Substitutions in a minibinder against an Alistipes DUF4625 protein

The binder covered a patch of beta strands and adjoining loops on the DUF4625 domain-containing protein from Alistipes, a surface mixing aliphatic and aromatic side chains with exposed backbone and a few charges. All structures and outcomes here came from computation, and no affinity was measured.

Target sequence: MKKLLIMAVAACCLAACNKELGPEYKVAPVISNVSCSPGLDDVHAGDDVRVTATVTSEYGFTGISILRALNDDETKVKEEGAWLSTNKTDTEKRYSGTIGKEKAGTKVTFQILAVSAYGVYTFSEVYEYTVQEETDPEPMPNPEAN

Starting binder, 72 residues: SLSRADREYLIYLEFLLKVVEEAGEDDDLSKEQKALYRELIAALKAGRVEEVTDEKKEKVYQLYVEWVEKRQ

Backbone model:
Amino acid sequence: MKKLLIMAVAACCLAACNKELGPEYKVAPVISNVSCSPGLDDVHAGDDVRVTATVTSEYGFTGISILRALNDDETKVKEEGAWLSTNKTDTEKRYSGTIGKEKAGTKVTFQILAVSAYGVYTFSEVYEYTVQEETDPEPMPNPEAN
Amino acid sequence: SLSRADREYLIYLEFLLKVVEEAGEDDDLSKEQKALYRELIAALKAGRVEEVTDEKKEKVYQLYVEWVEKRQ
């Protein structure tokens, strides 16, 4: 009988009530093995930065992406490398995404966002780098020669 | 100006909004989702973090779960 369905109750929050929550509604993705090429202390003007990670989600995915900001300007966060694949069957993704080139002196901060098929989410820690000058910068004037 | 947790939640809301918008559906559930997500996104962008209550966060999640279940 639907008495325990007096869910109404649960204001129904039907989804919440009806989901006296199995693990699929509680288990967040896990982001591990985050790596960048070039490394965070070796990014130069002209470099794209490839970010890789292993992402597991026991009950499936909605998607994975990189969110990055330049010079701490949080009003212009940009999504990079989005992988969108809503499904309940994939449990592991070797994620790869690319952050585009920036000028020397730019500070780039980024995180990876992963979202399970059931909307549970995880952000990675914040990573950052400052773009260095190109490997072969123009010669600087020799101060002693002046 | 937003705390790290509030910034992350803003980004998550924008992600959910994108998912629902890209599905292209125009039913009552999708409309309710988009309206709520946009309301909270606007509040966070304006720095009105007190409007993003635990009750509303729970509603965000409940509506998304309902949306996922209907797509099965």

At the start, the binder's first helix laid I11, Y12 and F15 across target residues including L67, L113, V115, Y121 and F123. Its third helix brought Y61, Y64 and V65 against the region around target Y25, Y118 and G119.

The predicted effect of the first substitution, R7K, was a reduction in binding. Arginine and lysine at this first-helix position both lay against target E74 and formed a salt bridge with it, so the contacts did not explain the loss.

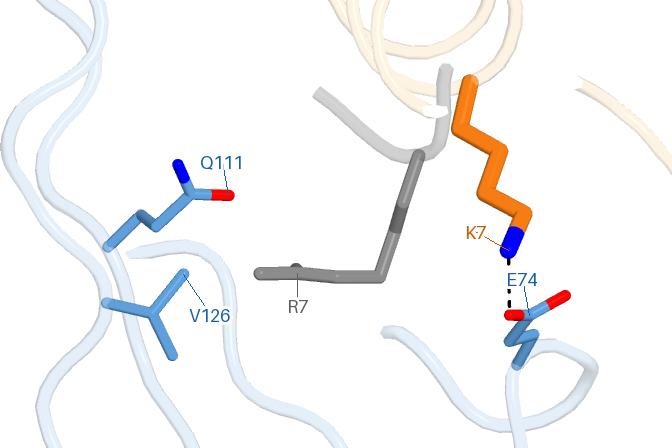
R7K near target E74, Q111 and V126, with the old side chain gray, the new one orange and target residues blue. These views use one predicted model apiece and draw its polar contacts as dashes; the text counts only contacts that most of the models share.

Carrying R4F, the binder was expected to attach far less firmly. Near the start of the first helix, arginine had only grazed target Q111 and S124 through V126, whereas phenylalanine rested on Q111 and V126. This partly polar rim may have been a poor home for a hydrophobic ring.

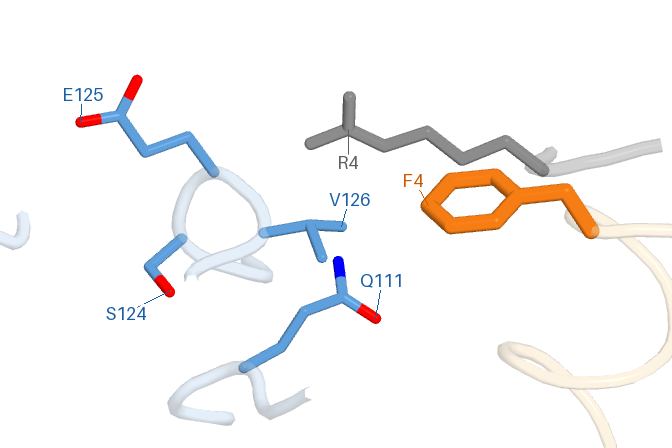
R4F beside target Q111, S124, E125 and V126.

With K18E+Y61F, the binder was expected to bind more tightly, and this became the best design so far. On the first helix, residue 18 stayed against target L84 but traded a salt bridge with target E79 for a nearby like charge. On the third, residue 61 lost its hydrogen bonds to the backbone of target Y25 and Y118 and leaned on Y25 instead. Neither change looked favorable, and this candidate alone could not apportion the credit.

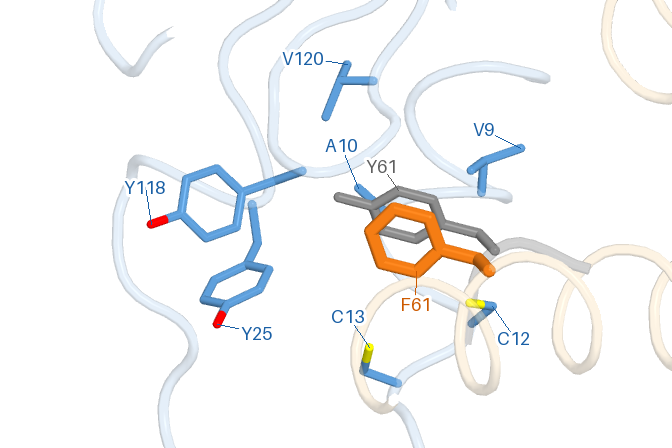
Y61F with target C13, Y25, Y118 and V120 among its neighbors.

E8A+Y12W made predicted binding far weaker, and the binder could no longer be placed reliably. On the first helix, E8 had hydrogen-bonded to target Q111 and touched F123, while binder Y12 had lain on target V115 and Y121 and bonded to the G119 backbone. Losing either polar group, or adding a bulky indole, could have been responsible.

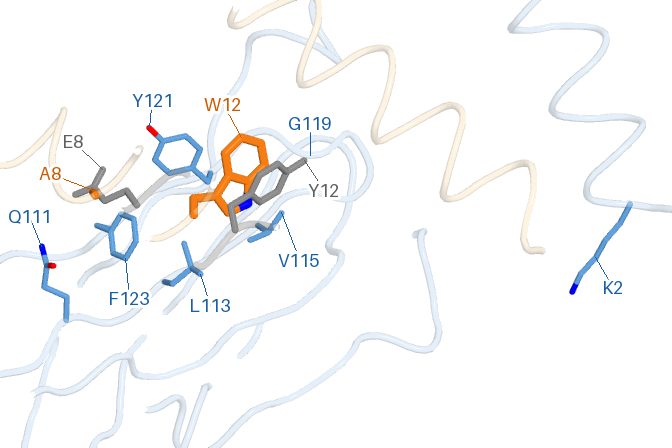
E8A+Y12W near target Q111, V115, G119, Y121 and F123.

With L16M in place, the binder was predicted to outbind the best design so far, and the substitution was kept. Leucine at this first-helix site had made no consistent target contact, and methionine just reached target V115. Its longer, flexible chain perhaps suited the edge of the hydrophobic patch.

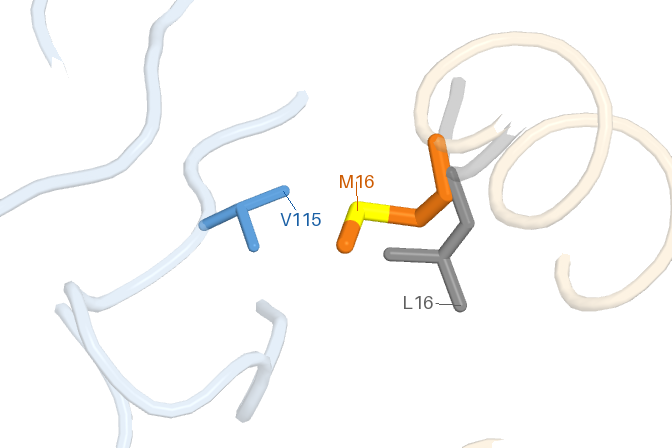
L16M beside target V115.

The computed effect of D54E, judged against the best design so far, was about neutral. The third-helix aspartate had touched target L14, whereas glutamate found no lasting partner, suggesting that this contact mattered little. The binder kept D54.

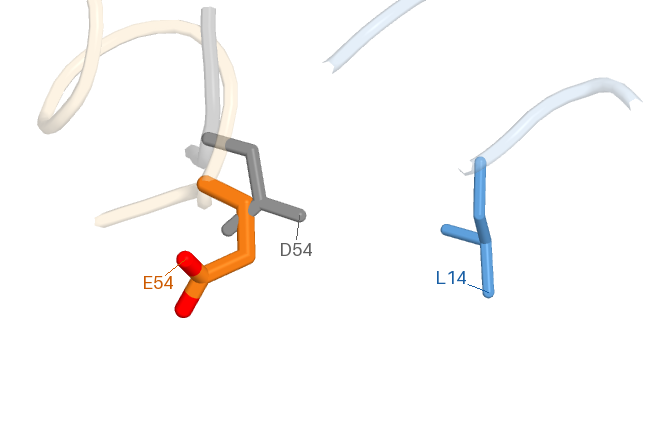
D54E near target L14.

Carrying E18R, the binder was predicted to attach with about equal firmness. Arginine stayed against target L84 and replaced the like-charge pairing with a salt bridge to target E79. Solvent may have screened this pair enough to make its charges unimportant. The binder kept E18.

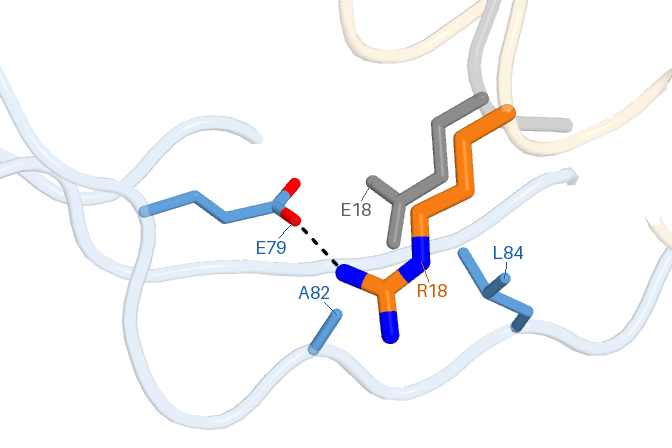
E18R with target E79, A82 and L84.

With Q33V, the binder was expected to bind more tightly, and this candidate became the best design so far. Neither residue, on the second helix, made a persistent target contact, but binder M16 now settled onto target T62 and V115. An indirect adjustment of the helices was a plausible, unproven explanation.

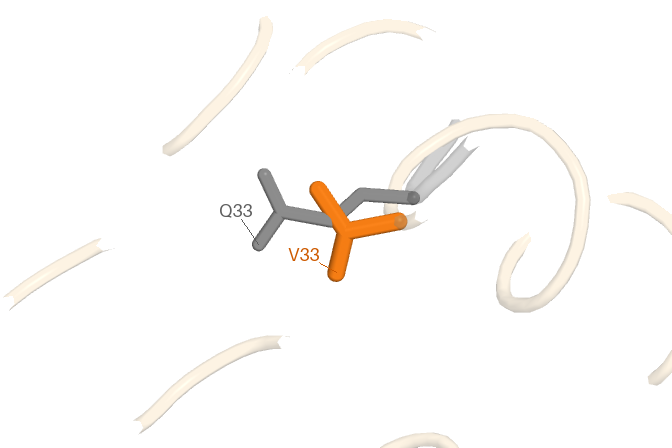
Q33V, with no target residue close enough to be drawn.

F61Y made modelled binding far weaker. The phenylalanine by now rested on target G119 and V120. Tyrosine touched target C13 and G119 and regained the backbone hydrogen bonds to Y25 and Y118, but binder Y9 and Y12 lost their packing on target Y121 and G119, respectively. Satisfying the hydroxyl may have shifted the first helix. This reversal also pointed to Y61F as the useful half of K18E+Y61F.

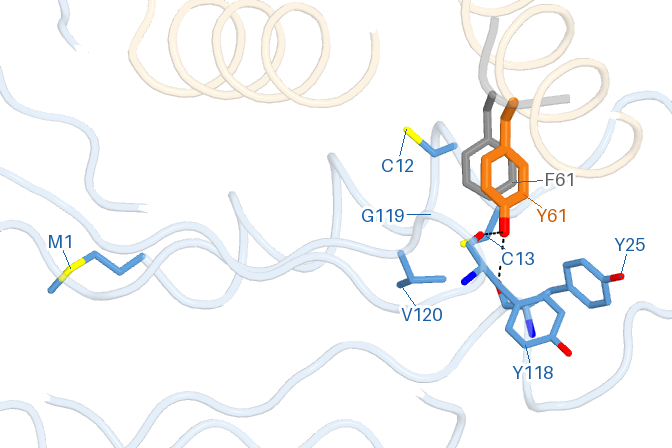
F61Y among target C13, Y25, Y118, G119 and V120.

With Y64N in place, the binder was predicted to underperform the best design so far. The third-helix tyrosine had hydrogen-bonded to target T62 and covered Y118 and G119, which asparagine only brushed. Binder F15, M16 and E18 also lost contact with target S65, V115 and L84, respectively. The short amide probably could not span the site.

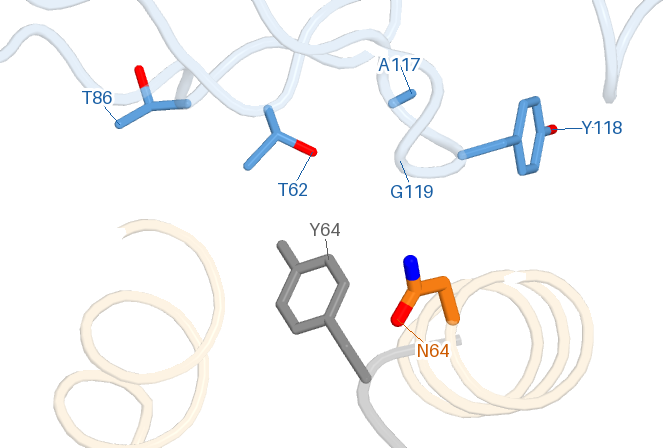
Y64N near target T62, Y118 and G119.

The predicted effect of F61W was roughly neutral. Tryptophan kept target G119, exchanged V120 for L21 and Y25, and hydrogen-bonded to the Y118 backbone, while binder E69 gained packing on target Y25. The site apparently had room for a larger ring without rewarding it, and F61 stayed.

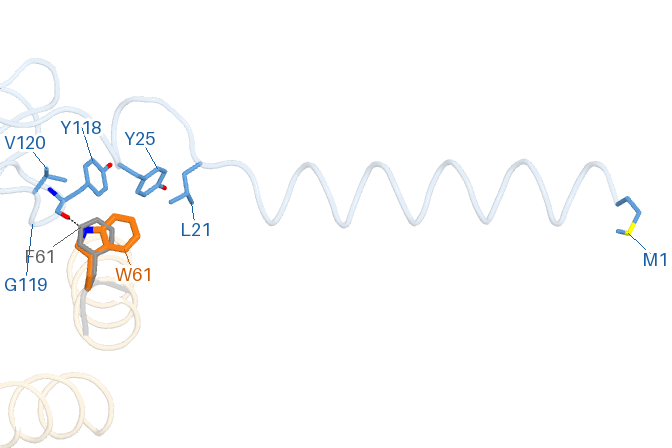
F61W among target L21, Y25, Y118, G119 and V120.

Carrying R7H+F15L, the binder was expected to attach far less firmly. Histidine touched target E74 and V77 but made no salt bridge. Leucine kept target G63 and L113 while giving up the phenylalanine's contacts with S65, L84 and V115. Binder Y9, I11 and Y12 each lost some packing too, though I11 picked up target E79. Poorer coverage of the strands was a likely cause, but the two substitutions were not separated.

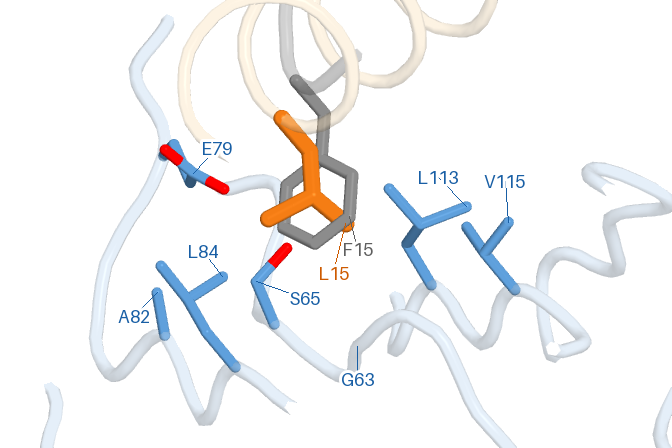
F15L over target G63, S65, L84, L113 and V115.

With V65I+E69D, the binder was expected to bind about as tightly as before. On the third helix, isoleucine lay against target Y25 and Y118 just as valine had. Aspartate preserved the salt bridge to target K88 but dropped the glutamate's hydrogen bond to Y118. Similar packing and the same charge apparently sufficed, and the binder kept V65 and E69.

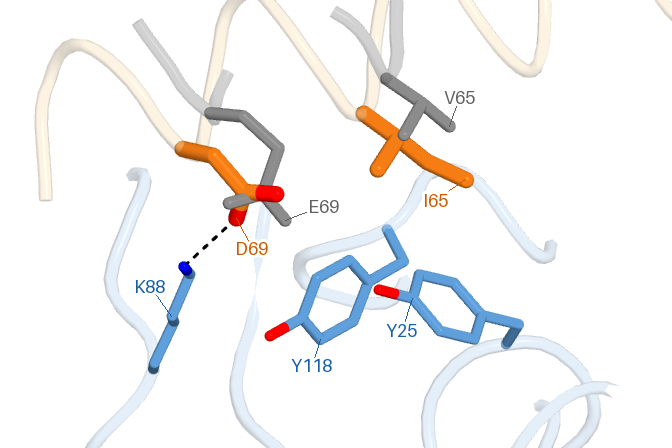
V65I+E69D near target Y25, K88 and Y118.

E8F made predicted binding far weaker. Phenylalanine lay against target Q111 and F123 but could not reproduce the glutamate's hydrogen bond to Q111. Binder E18 also left target L84, while binder F15 gained target E79. The position seemed to need a polar partner for the glutamine, which would also fit the earlier candidate containing E8A.

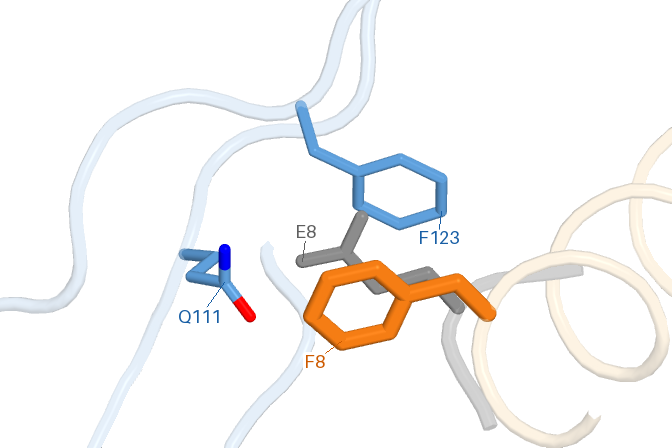
E8F beside target Q111 and F123.

With V68E in place, the binder was predicted to fall far short of the best design so far. Late in the third helix, valine had skimmed target T86, K88 and A117. Glutamate only grazed the last two and formed no salt bridge with the lysine, while binder Y12 lost its packing on target G119. An unpaired charge beside these loops may have been costly, though such light contacts hardly explained the size of the loss.

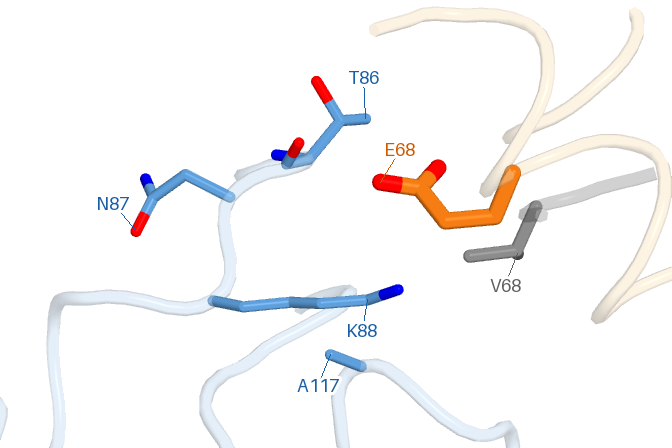
V68E near target T86, N87, K88 and A117.

The computed effect of F61H was about neutral, and F61 was retained. Histidine exchanged the packing on target G119 and V120 for hydrogen bonds to the backbone of Y25 and Y118. Tyrosine had bonded to the same residues, so its trouble probably lay in its longer reach rather than in hydrogen bonding itself.

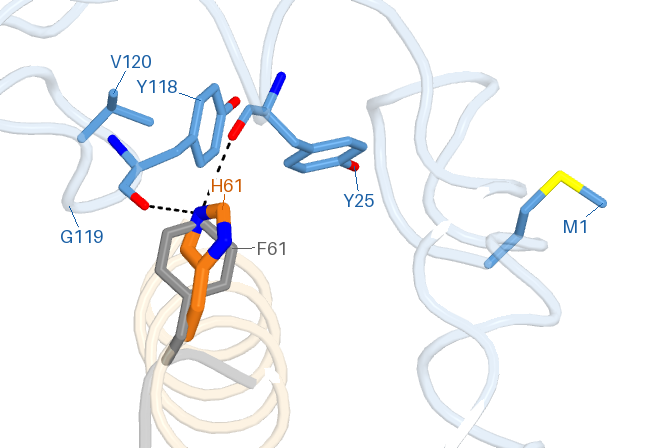
F61H among target Y25, Y118, G119 and V120.

Carrying M16W, the binder was expected to attach far less firmly, and its position on the target became uncertain. Methionine had fitted against target T62 and V115, where a broad, rigid indole may simply have lacked room.

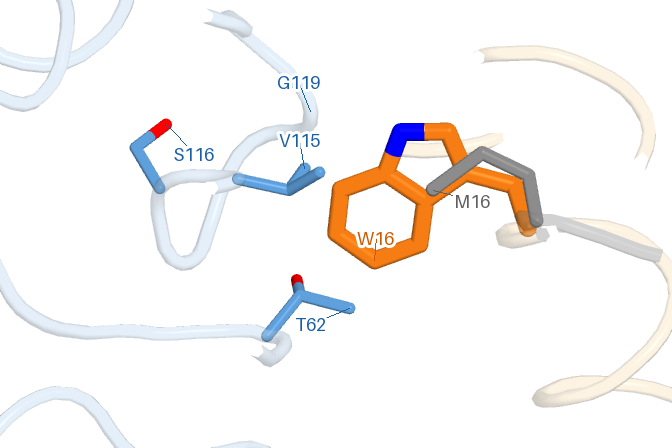
M16W laid onto the earlier design's pose, near target T62, V115, S116 and G119.

The best design overall carried L16M+K18E+Q33V+Y61F. It was predicted to bind far better than the starting binder, and its interface was modelled with confidence.

Final binder: SLSRADREYLIYLEFMLEVVEEAGEDDDLSKEVKALYRELIAALKAGRVEEVTDEKKEKVFQLYVEWVEKRQ

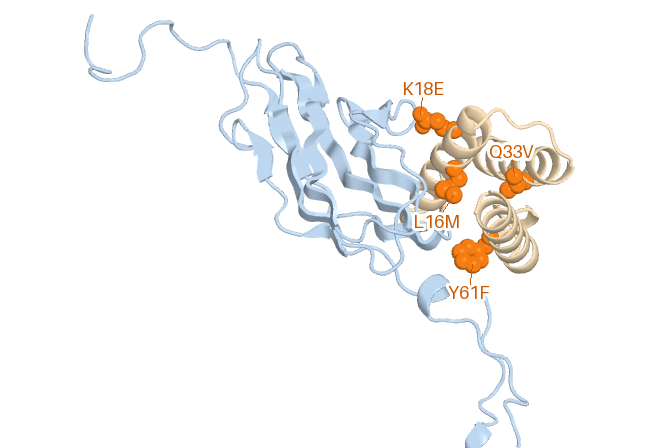
The whole final complex, with the target pale blue, the binder pale orange and the side chains that differ from the start as orange spheres.

The predictions favored a first helix that covered the target's hydrophobic strands with I11, Y12 and F15, although those three were never varied singly. Around them, they preferred a flexible methionine at 16 against target T62 and V115, glutamate at 8 to hydrogen-bond with target Q111, and arginine over lysine at 7 opposite target E74. On the third helix, they favored tyrosine at 64 to span target T62, Y118 and G119, and phenylalanine at 61, where tryptophan and histidine did about as well. A branched aliphatic residue at 65 and an acid at 69 facing target K88 completed that side. Either charge served at 18, and valine at 33 helped from outside the interface. The predictions argued against tyrosine at 61, a short amide at 64, glutamate at 68, and bulky rings at 4, 8 and 16.